# Mutating a nanobody against a STAS domain-containing protein

The target was a STAS domain-containing protein from an unclassified Picosynechococcus.

Target sequence: MDINQQAVILRPNYTLVAPNLDGFWRSLHRAINDELSQEILVDLQQVEFIDSAAAVVLSQGTKLAEAHGKRLGCCGINSQVRMVLELTQMEQFVRIFENEAEFFTQTSQLFAA

Starting nanobody, numbered sequentially along the chain: QVQLVESGGGLVQAGGSLRLSCAASGRTSSLHISGWFRQAPGKEREFVAAIRWSGGSTYYADSVKGRFTISRDNAKNTVYLQMNSLKPEDTAVYYCAAMTAEPLSETVVRLNFYWGQGTQVTVSS

Backbone model:
Amino acid sequence: MDINQQAVILRPNYTLVAPNLDGFWRSLHRAINDELSQEILVDLQQVEFIDSAAAVVLSQGTKLAEAHGKRLGCCGINSQVRMVLELTQMEQFVRIFENEAEFFTQTSQLFAA
Amino acid sequence: QVQLVESGGGLVQAGGSLRLSCAASGRTSSLHISGWFRQAPGKEREFVAAIRWSGGSTYYADSVKGRFTISRDNAKNTVYLQMNSLKPEDTAVYYCAAMTAEPLSETVVRLNFYWGQGTQVTVSS
């Protein structure tokens, strides 16, 4: 228990659509490259709507995190967001949790030690 | 930085009760979620219960629902685990855990995780 572990939550407070995805991607990329963070959670509870480009970005972020040996998940999605993930077939690549607590307590590598 | 001190472990017969405490000190204003994990000999550490400091929402592993209750005291920065109807399979070292939350920006939060040293709970049949 001598090494502190960190995680990052990205909690966008705006609709995730193509015109504003660059800022979101930069934040996500920074979190993935942070040497101390082993877990990244994208909390979409304030996001009412996403488009197909946002779904792709979430999938790409998941793959990038895995390539860095990190766990990335999404939580707090509404029915519209879930529908877009299903229609784009990104739900099989994006790891979805009901809420923050589920992400950190049930499947976290921090708890598997 | 947060330090966690557990207390309340011990030996109890099956069907009995114990109450664990976990006192937090240091930068406690950033406490976000605290909880309990346990590790039995030869098994991986597993989640037991958690509570949010804001709002007090609680979460339990299925194996303890209805028997264990997590609570907190804001004034003492302390979380409690009331363990009732104890079974031999509850025997484990119980670890307190805490997550602190520090905003980095309007939309980004950093979490830090802290662990106590553990307290032994032994349930004899």

All structures were computer models, and effects on binding were predicted from them rather than measured.

Trial 1. The binder received leucine in place of Ile33 in CDR1, tryptophan in place of Arg52 in CDR2 and aspartate in place of Arg110 in CDR3. Predicted affinity fell sharply from the starting design. Arg52 had formed a salt bridge with target Glu100, whereas the uncharged tryptophan lay against target Glu100 and Ala101. The other two positions made little contact before or after, but no single mutation could be blamed.

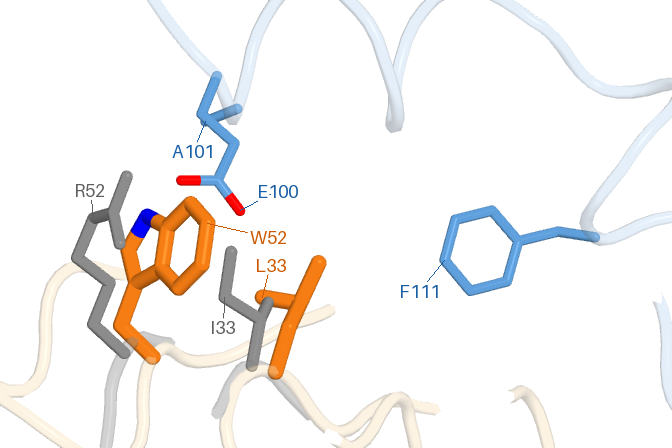
Tryptophan in place of Arg52 and leucine in place of Ile33, with old side chains gray, new ones orange and target Glu100, Ala101 and Phe111 blue. These views use one predicted model apiece and draw its polar contacts as dashes; the text goes by what most predictions agree on, which may be fewer bonds.

Trial 2. Glutamate in place of Tyr59 in CDR2 was combined, in CDR3, with alanine in place of Met99 and tryptophan in place of Phe113. Predicted binding was essentially unchanged, and the starting design remained the incumbent. Position 59 still touched target Ala101, while position 99 lost target Phe104. Phe113 had packed against target Gln5, Gln6, Ala7, Phe104 and Leu110; tryptophan packed only against Phe104. A new salt bridge between binder Arg110 and target Asp34 may have compensated.

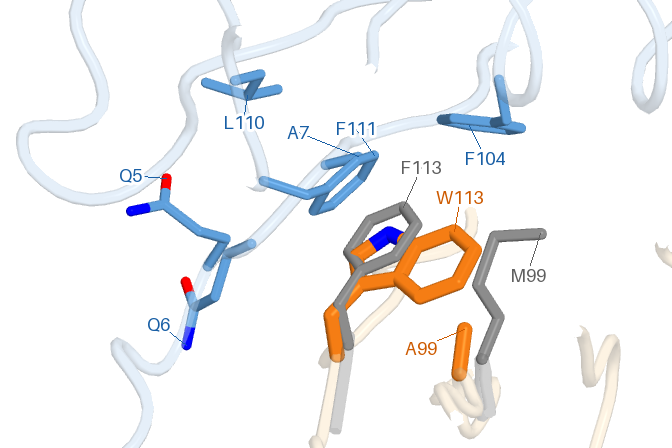
Tryptophan in place of Phe113 and alanine in place of Met99, with target Gln5, Phe104 and Leu110.

Trial 3. With leucine in place of Thr107, valine in place of Leu111 and leucine in place of Phe113, all in CDR3, the design ranked worse. Their backbone hydrogen bonds to target Arg11, Ala7 and Gln5 survived. However, position 107 lost target Pro12, and both smaller side chains lost target Phe104, suggesting that backbone pairing needed support from side-chain packing.

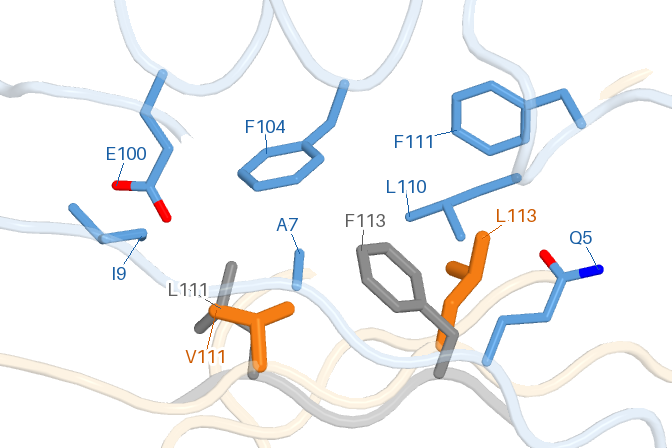
Valine in place of Leu111 and leucine in place of Phe113, with target Ala7, Ile9, Phe104 and Leu110.

Trial 4. CDR3 took leucine in place of Val108, leucine in place of Asn112 and histidine in place of Phe113. Predicted binding was greatly reduced. In the incumbent, Val108 touched target Leu10, Asn112 hydrogen-bonded to target Gln6, and Phe113 spanned the target's strand and helix. The mutant could not be placed reliably on the target, so contacts could not explain the result.

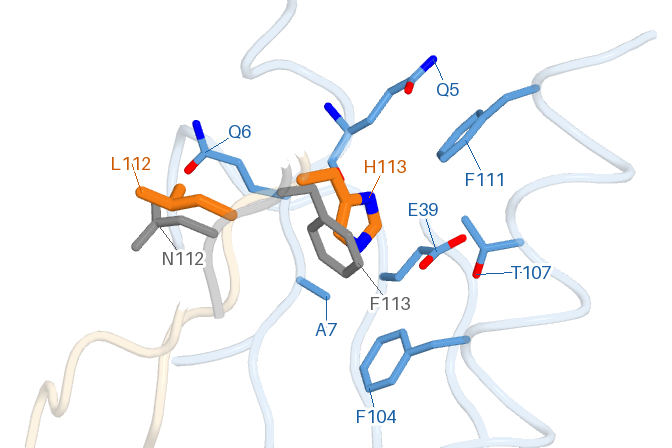
Histidine in place of Phe113 and leucine in place of Asn112, with target Gln5, Gln6 and Phe104.

Trial 5. A binder with valine in place of Arg52, glycine in place of Thr107 and histidine in place of Phe113 ranked lower. The salt bridge to target Glu100 disappeared. Glycine and histidine kept their backbone hydrogen bonds but lost their packing, plausibly because one has no side chain and the other a smaller, more polar ring. The three effects could not be separated.

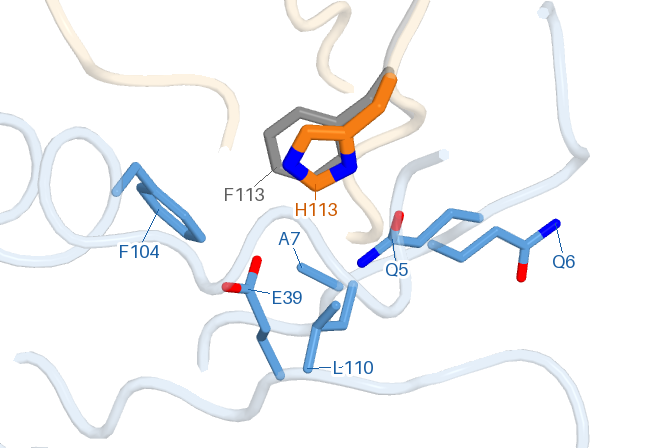
Histidine in place of Phe113, with target Gln5, Ala7, Phe104 and Leu110.

Trial 6. Valine in place of Asn112, in CDR3, raised predicted affinity and was carried forward. A hydrogen bond to target Gln6 gave way to packing against the same residue. Beta-branched valine favors extended backbones, so it may have steadied the segment that paired with the target's strand.

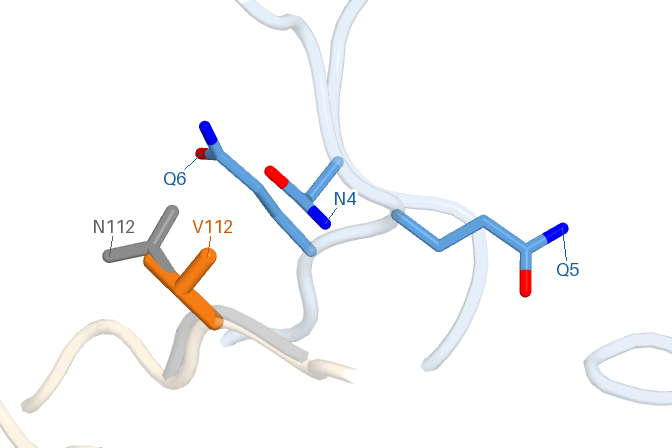
Valine in place of Asn112, with target Asn4, Gln5 and Gln6.

Trial 7. Isoleucine in place of Val109, in CDR3, left predicted binding about the same and was not retained. The backbone still bonded to target Ile9, and the larger side chain reached target Ile9 and Arg11. Binder Glu106 lost its hydrogen bond to target Asn13, perhaps cancelling any gain.

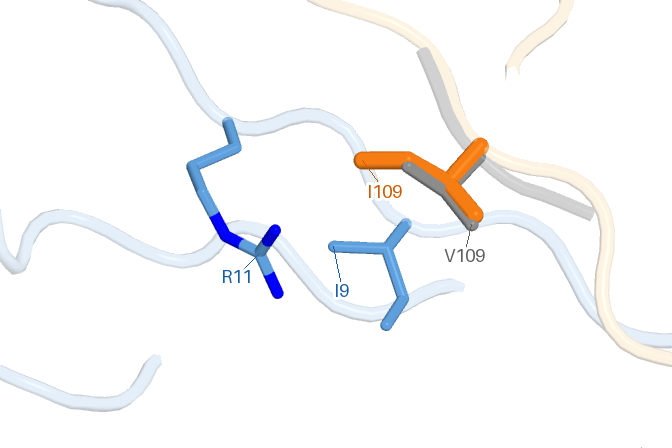
Isoleucine in place of Val109, with target Ile9 and Arg11.

Trial 8. With glutamine in place of Phe113, the binder ranked worse. Glutamine kept the backbone pairing with target Gln5 and both touched and hydrogen-bonded to target Leu110. It lost the packing against target Gln5, Gln6, Ala7 and Phe104, along with a hydrogen bond to target Asn4. A new polar contact apparently could not make up for the ring.

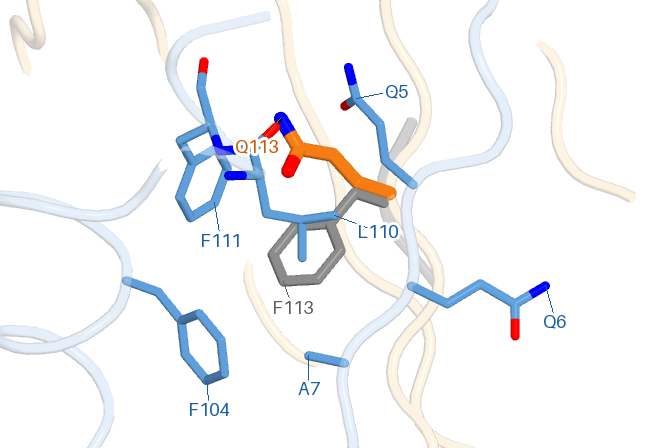
Glutamine in place of Phe113, with target Gln5, Phe104 and Leu110.

Trial 9. Methionine was put in place of Phe113 in the binder, and predicted affinity fell. The backbone still paired with target Gln5, but the flexible side chain packed only against target Leu110. Hydrophobicity alone therefore seemed insufficient at a site suited to a broad aromatic surface.

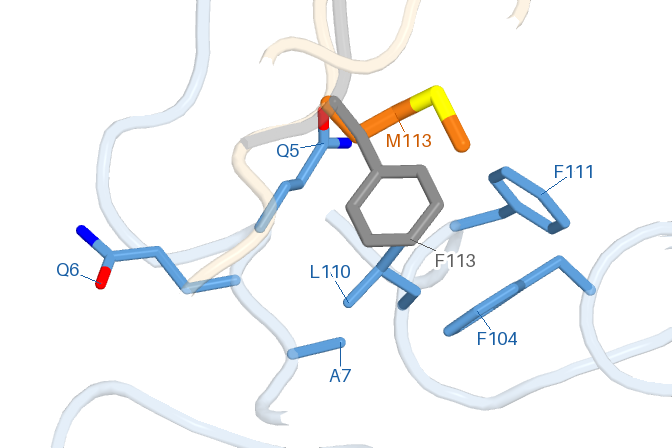
Methionine in place of Phe113, with target Gln5, Phe104 and Leu110.

Trial 10. Glycine in place of Tyr59, in CDR2, ranked about level with the incumbent, which stood. The ring's contact with target Ala101 vanished and the binder shifted. Its His32 and Phe47 left target Glu100 and Thr105, while its Ile33 and Phe37 met target Leu110. The new hydrophobic contacts may have balanced the losses.

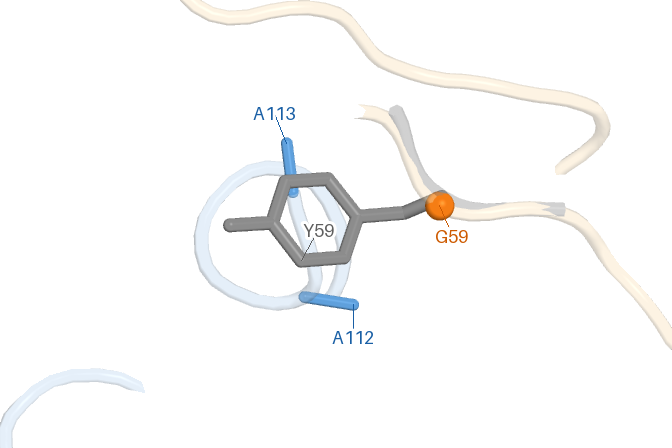
Glycine in place of Tyr59, with the old binder laid onto the new pose and target Ala112 and Ala113 drawn.

Trial 11. Asparagine in place of Thr107, in CDR3, made no appreciable difference to predicted binding and was set aside. It preserved the backbone pairing with target Arg11 and added a hydrogen bond to that residue's backbone, but lost target Pro12. Contacts around target Phe104 were also redistributed, apparently in an even exchange.

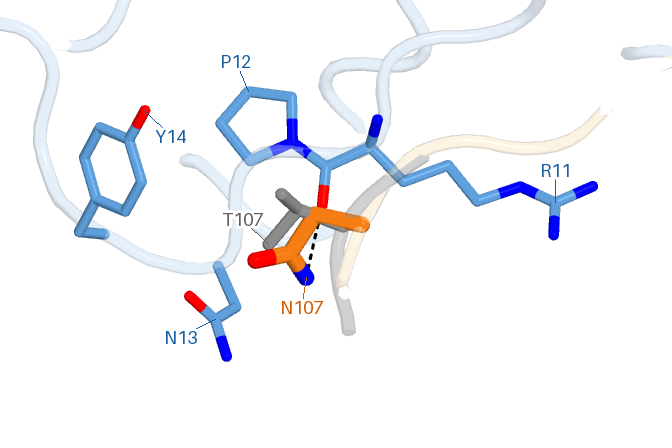
Asparagine in place of Thr107, with target Arg11, Pro12 and Asn13.

Trial 12. With alanine in place of Arg52, in CDR2, predicted affinity held steady, and the incumbent was kept. Alanine gave up the salt bridge to target Glu100 and made no lasting contact instead. The bridge thus seemed to contribute little, as often happens when water competes for both charges, and its loss alone was unlikely to explain trials 1 and 5.

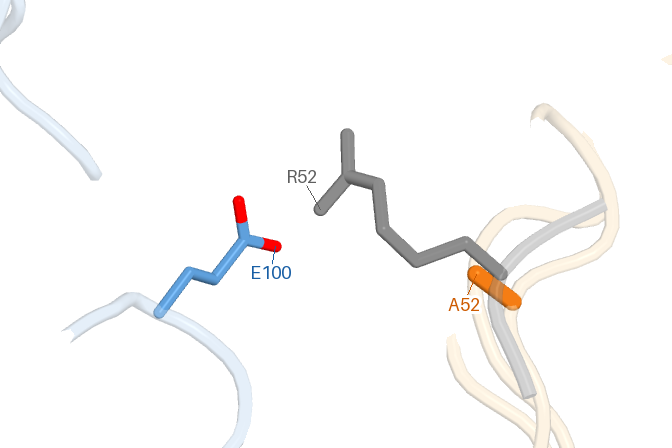
Alanine in place of Arg52, with target Glu100.

Trial 13. Leucine in place of Ala101, in the binder's CDR3, improved predicted binding and joined Val112 in the incumbent. Neither alanine nor leucine touched the target consistently, so direct contacts did not explain the gain. The pose shifted: binder Ile33 and Phe37 met target Leu110, binder Phe47 moved from target Thr105 to Gln109, and binder His32 left target Glu100. Leucine may have acted through the loop's shape.

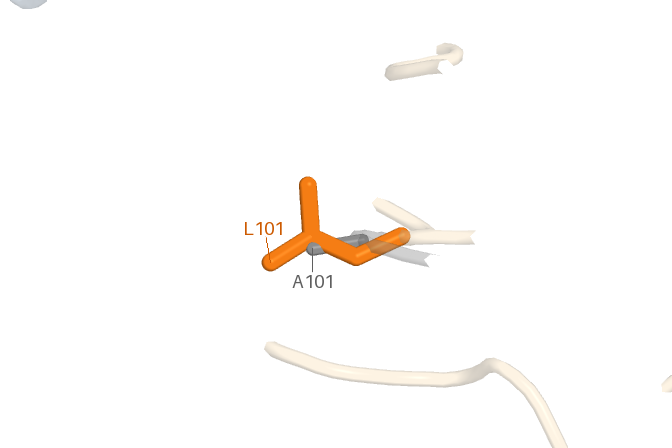
Leucine in place of binder Ala101, with no target residue near enough to draw.

Trial 14. Valine in place of Arg52 in CDR2 came with asparagine in place of Met99 and tyrosine in place of Val109 in CDR3. The design ranked higher, and all three were carried forward. As the pose shifted again, position 52 left target Ala113, and position 99 exchanged target Leu110 and Phe111 for Phe104. Tyrosine kept the backbone bond to target Ile9 but lay against target Arg11, a common partner for aromatic rings. Binder His32 regained its hydrogen bond to target Glu100. No mutation could be credited individually.

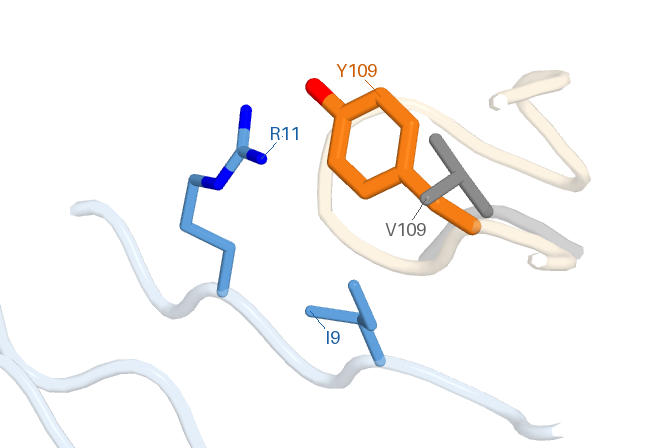
Tyrosine in place of Val109, with target Ile9 and Arg11.

Trial 15. Lysine in place of Gly35, in CDR1, ranked far worse. Glycine had only grazed target Phe104; lysine packed against it and hydrogen-bonded to its backbone. Binder Ile33 and Phe37 both lost that ring, however, suggesting that the long, charged side chain had intruded on a hydrophobic cluster.

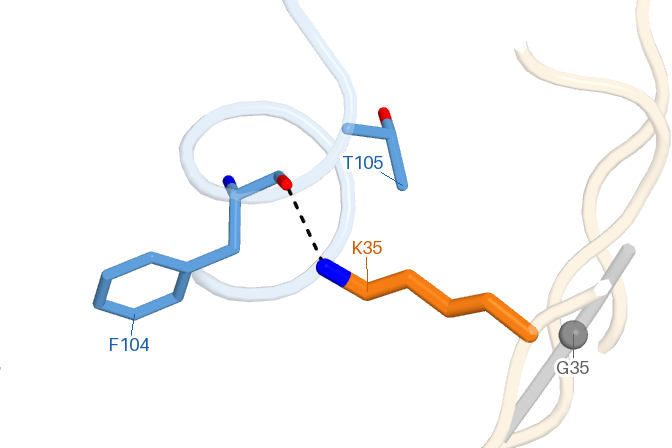
Lysine in place of Gly35, with target Phe104 and Thr105.

Trial 16. Phenylalanine in place of Tyr59, in CDR2, left predicted binding essentially unchanged and was not adopted. Either ring rested on target Ala101, so the hydroxyl appeared dispensable. Binder residues 112 to 114 lost their contacts with target Asn4 at no evident cost.

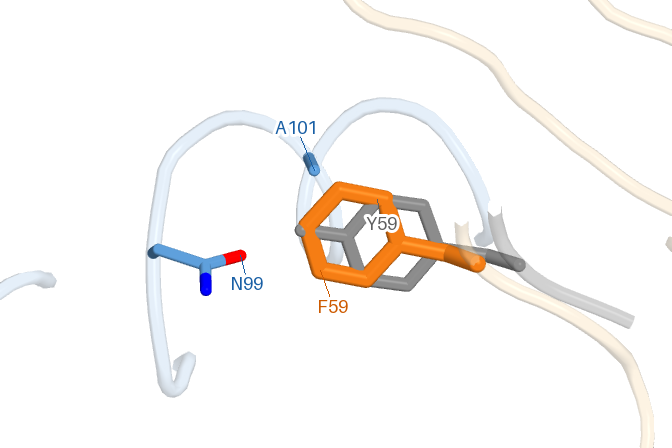
Phenylalanine in place of Tyr59, with target Asn99 and Ala101.

The best design came from trial 14 and carried Val52, Asn99, Leu101, Tyr109 and Val112. It ranked far better than the starting nanobody, and its interface was modelled with confidence.

Final sequence: QVQLVESGGGLVQAGGSLRLSCAASGRTSSLHISGWFRQAPGKEREFVAAIVWSGGSTYYADSVKGRFTISRDNAKNTVYLQMNSLKPEDTAVYYCAANTLEPLSETVYRLVFYWGQGTQVTVSS

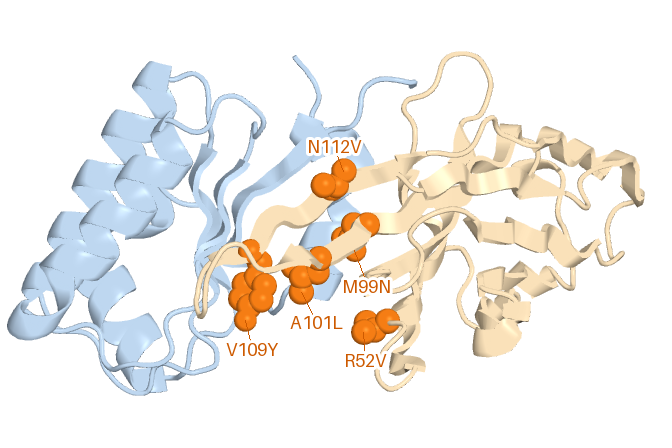
The whole final complex, with the target pale blue, the binder pale orange and side chains that differ from the start as orange spheres.

The predictions favored a CDR3 running alongside the target's N-terminal strand, with the backbones of binder positions 107, 109, 111 and 113 bonded to target Arg11, Ile9, Ala7 and Gln5. Within this binder segment they favored valine at 112 and a large aromatic residue at 113, where glutamine and methionine each reduced predicted binding. Position 107 accepted threonine or asparagine, and 109 accepted valine, isoleucine or, among other mutations, tyrosine. Leucine at 111 supplied hydrophobic packing, while leucine at 101 helped without steady contact.

The other half of the favored interface covered the target's C-terminal helix, with binder Ile33, Phe37 and Ala50 offering nonpolar surfaces to target Phe104. Binder position 52 needed no charge, and 59 was permissive. The predictions argued chiefly against giving up the hydrophobic ring at 113 and against crowding target Phe104 with a long, charged side chain in place of binder Gly35.